# Side-chain edits in a minibinder against an archaeal Brix domain protein

A surface rich in arginine and lysine poses a mixed chemical problem: these side chains end in positive charges, but they are flexible and carry long nonpolar stems. A binder must also repay the cost of displacing their water. The site examined here was such a surface, formed by helices, strands and loops of a Brix domain-containing ribosomal biogenesis protein from unclassified Candidatus Micrarchaeota.

Target sequence: MLFVTTSRKPGALTRKLSRWMGRFLGDCDNRGKSPLGDMVERARKKGYKRLLLVYEKNGNPAELVFYEGDWLEPSVAIDGIRWNETKGKRVPHAAFVQAMDEAGEKIAELFALEEPEGGAVKIKASADRISFEYEGESVGPVLKTRLVENGGTTVD

Starting minibinder, 63 residues: SPEDMTDEELKAERESYLAELRELVENGASEEEIEALVSFIDQRYLRFPELDDFFDEVEKILQ

Folding the sequences together gives this model.
């Protein structure tokens, strides 16, 4: 399970993506002006080892970065987001990654999710896309993505 | 628990939080106080689908 937050002073779209992912990954908390260390401590107190942070560029979600003791590699750049208009469908509080290719396998390692026994959000991951599926239906956004191998580490 | 509330009760609750957030911002409350209420709101409704209109109102207040 993952504790989801953002870069500091997040914009509305960044908060929206963070809340969406936190819904099935585990938890989400507002970053505000809090330094990374405060967010790591909040996650630790709630029993999370790994954080997922949604970072911004020009007020828009631009990067998924993973942290566990240090920044993990690779990071996932977000080149575009298309929101799904599916309404009213509740998703379970569980997820796993379905890797569609070798890049998807690296993304699966970053999420580090065990396949649950019950219903779960399927995170479909590939070299250029992350999408979400539940009960055979597309749910949430489709992210146009790419892996960034050089450590895409962002300043706190 | 919000999962045990009726739609009418949840709507009234959300309107109450919006009013509280507006009051904090309009009265110049500290960023820490505003951020604490926002964090609470996000966590309270984390599991609810289709609250985009509500969260849009939250963002308008925070602008």
């Amino acid at each position: 399970m993952l504790f989801v937050t953002t870069s500091r002073k997040p914009g509305a779209l960044t908060r929206k993506l963070s809340r969406w992912m936190g819904r099935f990954l585990g938890d989400c908390d507002n970053r505000g002006k809090s330094p990374l260390g405060d967010m790591v401590e909040r996650a630790r107190k709630k029993g999370y080892k790994r954080l997922l942070l949604v970072y911004e560029k020009n007020g828009n979600p631009a990067e998924l970065v993973f942290y566990e003791g240090d920044w993990l590699e690779p990071s996932v750049a977000i080149d575009g987001i298309r929101w799904n208009e599916t309404k009213g469908k509740r998703v379970p509080h569980a997820a796993f990654v379905q890797a569609m290719d070798e890049a998807g396998e690296k993304i699966a390692e970053l999420f580090a999710l065990e396949e649950p026994e019950g219903g779960a959000v399927k995170i479909k991951a590939s070299a250029d896309r992350i999408s979400f599926e539940y009960e055979g239906e597309s749910v949430g956004p489709v992210l146009k993505t790419r892996l960034v191998e050089n450590g895409g580490t962002t300043v706190d | 628990s919000p999962e045990d509330m009726t739609d009418e009760e949840l709507k009234a609750e959300r309107e109450s939080y919006l009013a509280e957030l507006r009051e904090l911002v309009e009265n110049g409350a500290s960023e820490e106080e505003i951020e604490a209420l926002v964090s609470f709101i996000d966590q309270r409704y984390l599991r609810f689908p289709e609250l985009d209109d509500f969260f849009d109102e939250v963002e308008k207040i925070l602008q």

All structures and binding outcomes were computed, and no affinity was measured. Each step was compared with the parent sequence, meaning the best design up to that point. Edits always refer to binder residues.

## Step 1: D42S and F48W

When D42S and F48W were introduced together, predicted binding was greatly weakened. Binder D42, in the second helix, had rested against target R19, and the backbone of F48, in the following loop, had hydrogen-bonded to target R23. The variant could not be placed reliably on the target, and neither edit could be blamed alone.

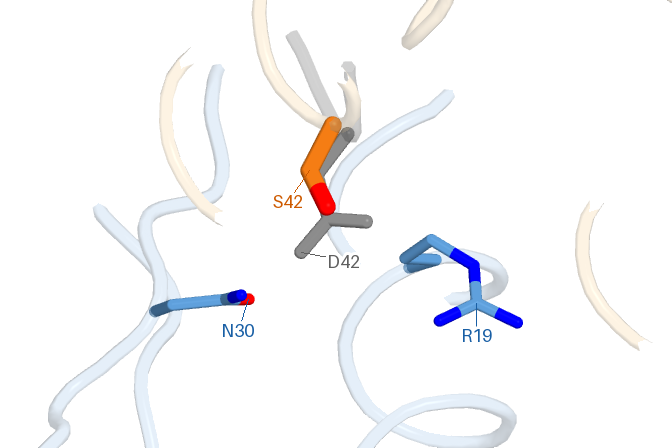
D42S is shown with target R19 and N30, with the old side chain gray, the new one orange and target residues blue. The close-ups each come from a single predicted structure, whose polar contacts are dashed; the text counts only contacts that most of the models share.

## Step 2: L46Q

With L46Q, computed binding went down sharply. The loop leucine had lain against target R19, G22, R23 and D27, its backbone hydrogen-bonded to R23. Glutamine kept only D27, to which it formed a hydrogen bond, and binder D42 lost target R19. New polar contacts elsewhere apparently did not compensate for the loosened hold on these arginines.

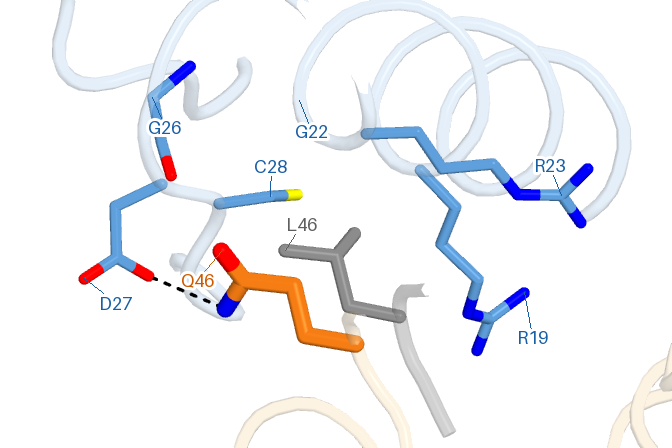
L46Q is shown with target R19, G22, R23, G26, D27 and C28.

## Step 3: V38E and D42Y

Given V38E and D42Y, the binder was predicted to be a much looser partner. Glutamate added a hydrogen bond to target N30, which valine had merely touched, and tyrosine extended beyond target R19 to C28, D29 and N30. However, the binder shifted, separating its E35 from target G32 and its E59 from target A12. The larger side chains may have fitted poorly along the second helix.

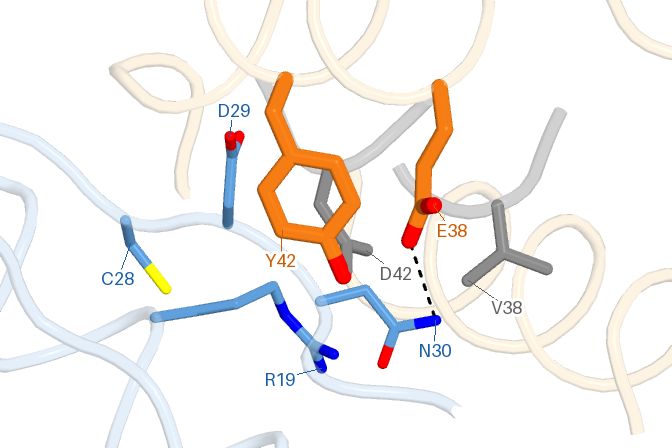
V38E and D42Y are shown with target R19, C28, D29 and N30.

## Step 4: F48E

In modelled binding, the F48E variant was impaired. Glutamate preserved the backbone hydrogen bond to target R23 and added a salt bridge to target R90, so the contacts did not explain the decline. The phenyl ring may have supported the binder's own loop.

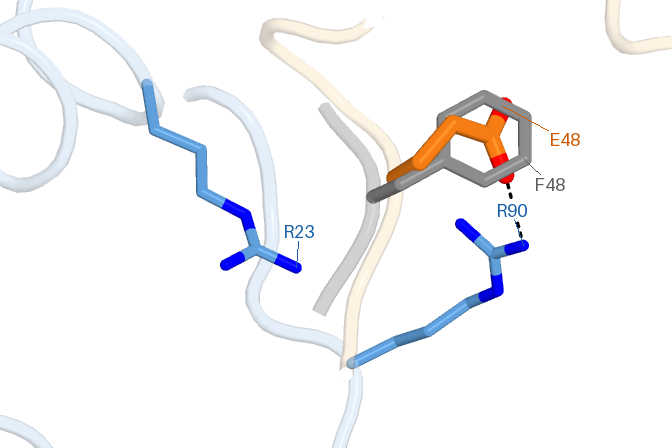
F48E is shown with target R23 and R90.

## Step 5: D42N and E50P

Swapping in D42N and E50P left a weaker predicted binder. Asparagine stayed against target R19 and hydrogen-bonded to target N30, while proline, early in the third helix, gave up the contact with target G88. Despite new contacts with target R90, the binder's loop lost hydrogen bonds to target R23 and H93. The effects of removing a charge and stiffening the backbone could not be separated.

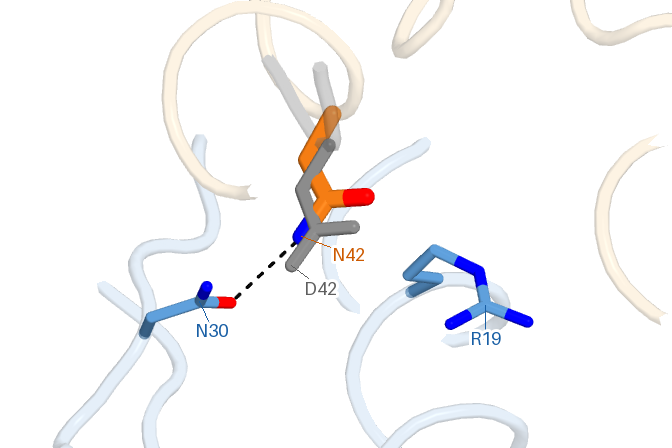
D42N is shown with target R19 and N30.

## Step 6: F55W

When F55W was introduced, predicted binding was severely weakened. This third-helix phenylalanine had leaned on target R19, whereas the tryptophan variant yielded no dependable arrangement of the complex. The larger indole may have exceeded the space available.

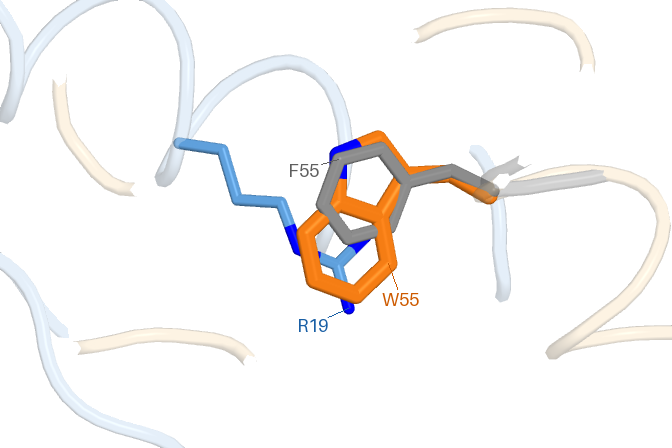
F55W is shown with target R19.

## Step 7: E50D

With E50D, computed binding went down. The shorter acid still touched target G88 and gained a hydrogen bond to its backbone, while binder Q43 gained one to target K46. These contacts offered no explanation for the loss.

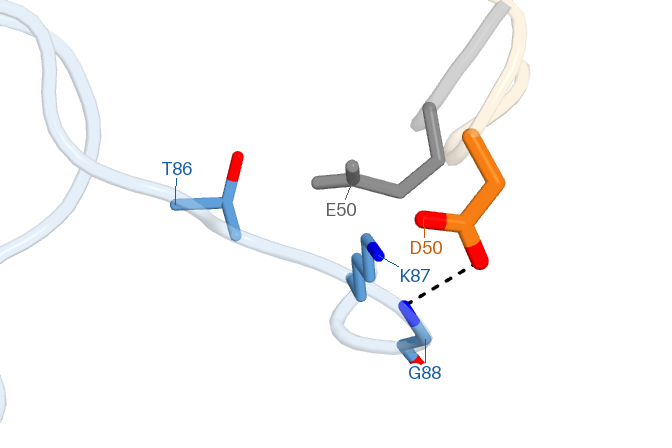
E50D is shown with target T86, K87 and G88.

## Step 8: E31Q and E35I

Given E31Q and E35I, the binder was predicted to be a far looser partner. In the second helix, E31 had formed a salt bridge with target K33, and E35 had touched target G32 and hydrogen-bonded to the K33 backbone. Without these acids, no convincing binding mode emerged. The pair plausibly secured this end of the interface, although their separate contributions remained unknown.

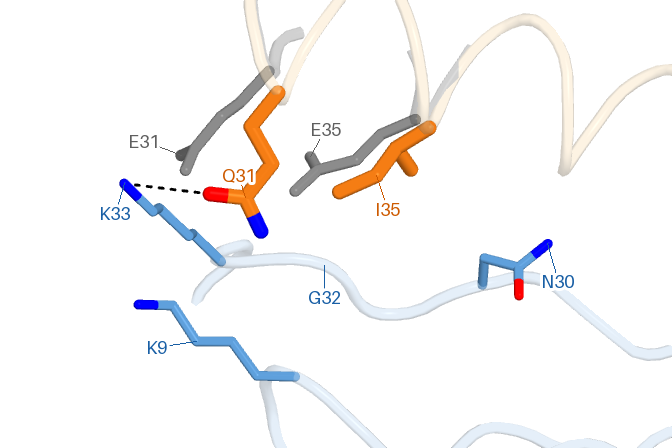
E31Q and E35I are shown with target K9, N30, G32 and K33.

## Step 9: R47Y

In modelled binding, the R47Y variant was improved. Like the loop arginine it replaced, tyrosine lay against target R23 and H93 and hydrogen-bonded to the backbone of target G26, though the hydrogen bond to H93 disappeared. A neutral aromatic ring probably suited the neighbourhood of R23 better than another positive charge. R47Y entered the parent sequence.

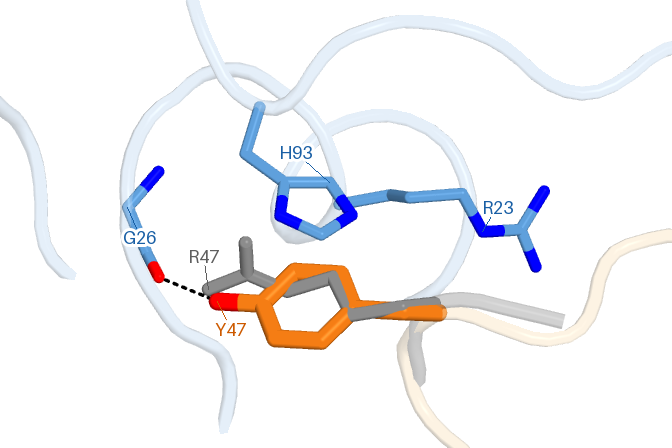
R47Y is shown with target R23, G26 and H93.

## Step 10: D42Q

Swapping in D42Q left a much weaker predicted binder. In the updated parent sequence, D42 formed a salt bridge with target R15 as well as touching R19. Glutamine kept R19 and hydrogen-bonded to target N30, but lost the bridge, and binder E35, V38 and S39 lost contacts with target K33, N30 and D29, respectively. This isolated edit suggested a need for the short acid, consistent with the earlier paired edits at this position.

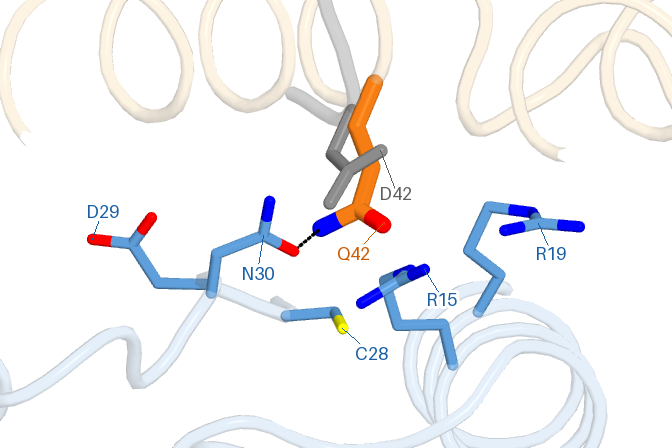
D42Q is shown with target R15, R19, C28, D29 and N30.

## Step 11: Q43M

When Q43M was introduced, predicted binding was greatly weakened. This second-helix glutamine had hydrogen-bonded to the backbone of target C28, whereas methionine simply rested against C28 and D29. Salt bridges appeared elsewhere, but binder E35, V38 and L46 lost contacts with target K33, N30 and G22, respectively. The glutamine may have helped align the helix with the target strand.

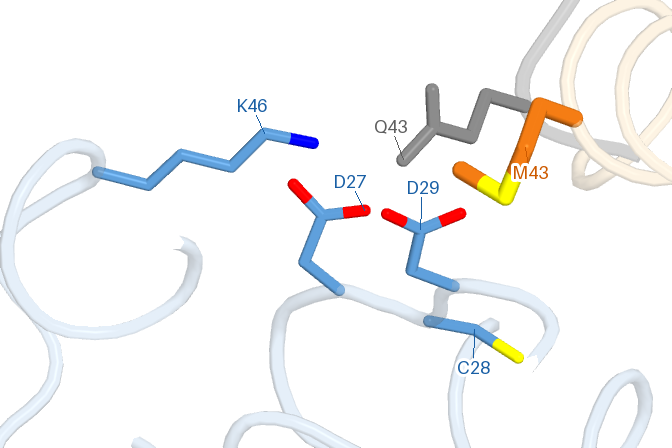
Q43M is shown with target D27, C28, D29 and K46.

## Step 12: V58E

With V58E, computed binding went down steeply. Valine, in the third helix, had only grazed target R15. Glutamate formed a salt bridge with that arginine, but binder E59 lost its own contact with it. The neighbouring acids may have competed, or the valine may have supported the binder's fold.

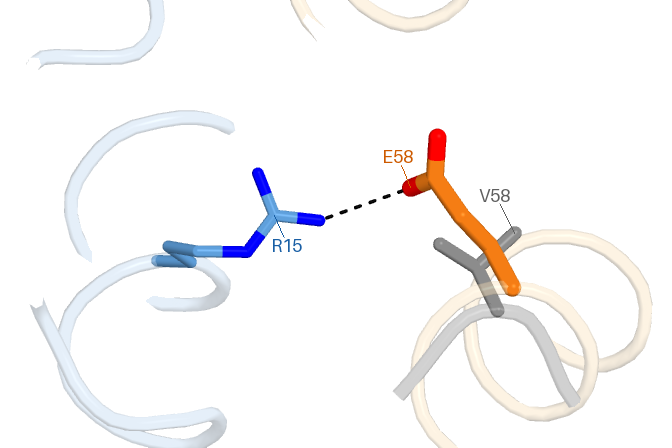
V58E is shown with target R15.

## Step 13: R14F and D52E

Given R14F and D52E, the binder was predicted to be a tighter partner. Position 14, in the first helix, made no lasting target contact with either side chain. In the third helix, D52 had only brushed target K16, whereas the longer glutamate formed salt bridges with target R19 and R23. Binder L46 and F48 gained contacts with target C28 and R90, respectively, while binder Q43 lost its hydrogen bond to C28. Greater reach offered a plausible explanation, but neither edit was tested alone. Both entered the parent sequence.

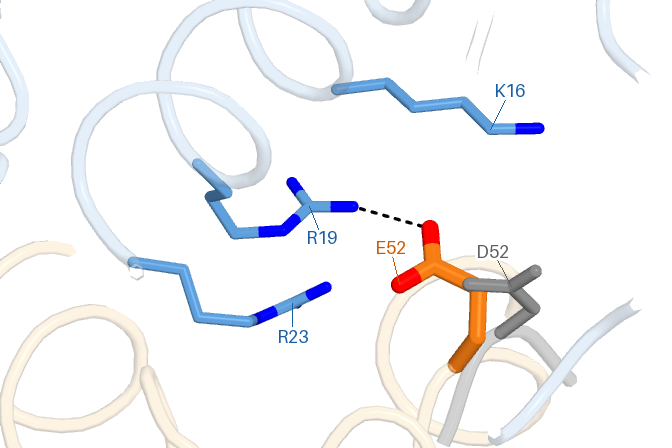
D52E is shown with target K16, R19 and R23.

## Step 14: Q43N

In modelled binding, the Q43N variant was impaired. Both amides made only glancing contact with target D27, C28, D29 and K46, but binder V38 lost its contact with target N30. The same loss had accompanied Q43M, suggesting that glutamine's length and polarity together helped seat the helix.

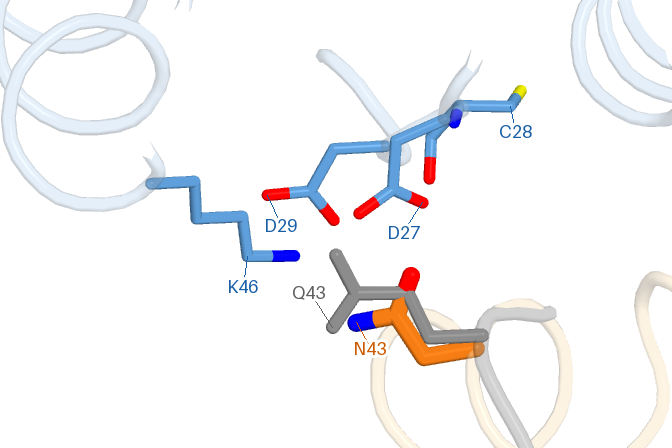
Q43N is shown with target D27, C28, D29 and K46.

## Step 15: E57V

Swapping in E57V left an about equally good predicted binder. Neither side chain at this third-helix position engaged the target consistently, which probably explained the tolerance. The parent sequence was retained.

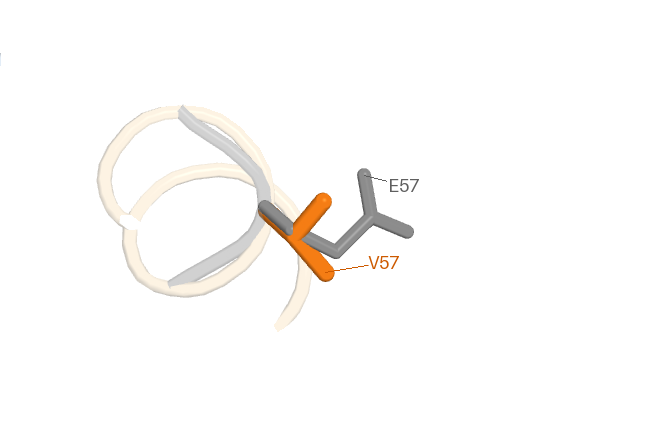
E57V is shown, with no target residue near enough to be drawn.

## Step 16: S16G

When S16G was introduced, predicted binding was essentially unchanged. This first-helix position had no persistent target contact before or after the edit, so removing the hydroxymethyl group broke no interface interaction. The edit was not carried forward.

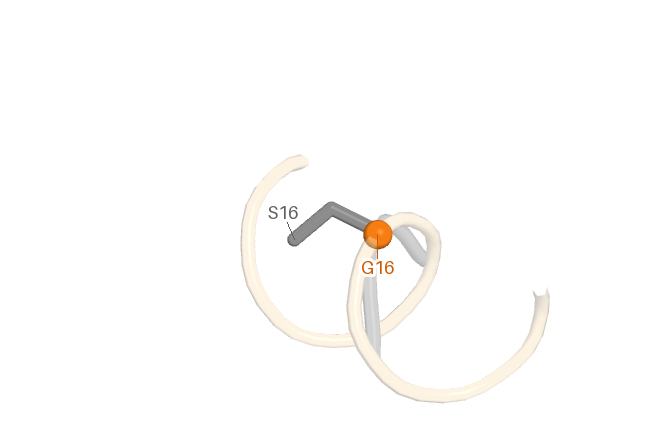
S16G is shown, with no target residue within drawing range.

## Step 17: L46G

With L46G, computed binding went up. Glycine surrendered leucine's contacts with target R19, R23, D27 and C28, and the backbone hydrogen bond moved from R23 to R19. Binder E3 gained salt bridges to target R23 and R90 and a hydrogen bond to H93. Binder Y47 left target G26 and H93, and binder E52 lost its bridge to R23. Glycine's small size and flexibility may have allowed a rearrangement that the bulkier glutamine, tried in an earlier parent sequence, could not. L46G was kept.

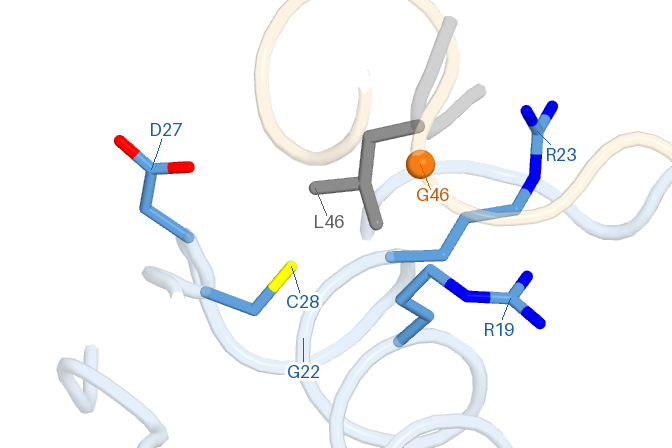
L46G is shown with target R19, G22, R23, D27 and C28.

## The resulting design

The best design carried R14F, L46G, R47Y and D52E. It was predicted to bind far better than the starting sequence, and its interface was modelled with confidence.

Final sequence: SPEDMTDEELKAEFESYLAELRELVENGASEEEIEALVSFIDQRYGYFPELEDFFDEVEKILQ

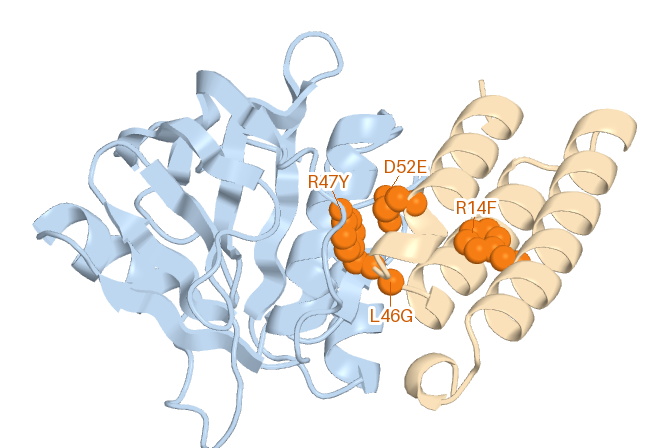
The whole final complex is shown with the target pale blue, the binder pale orange and side chains that differ from the start as orange spheres.

## What the target asked of a binder

The predictions favored acids placed to reach the target's basic residues. In the final model, binder D42 and E59 paired with target R15, E52 with R19, E31 with K33, and E3 with R23, while binder E3, D7 and E50 all engaged target R90. Along the second helix, E35, V38 and S39 met target G32 and K33, N30, and D29, respectively. Glutamine was preferred at binder position 43 despite its slight contact.

The predictions also favored aromatic side chains beside the arginines, with glycine at binder position 46. Binder Y47 finally lay against target K16, R19, W20, R23 and W83, binder F55 against R19, and binder F48 and P49 against the loop bearing R90.

Changes to avoid in the models were neutralizing binder D42, removing E31 and E35 together, enlarging F55, shortening E50, replacing Q43 with methionine or asparagine, and placing glutamine at position 46. Glutamates at binder positions 48 and 58 each formed a salt bridge yet lowered predicted binding, so an added charge had to be judged by its effect on the whole complex.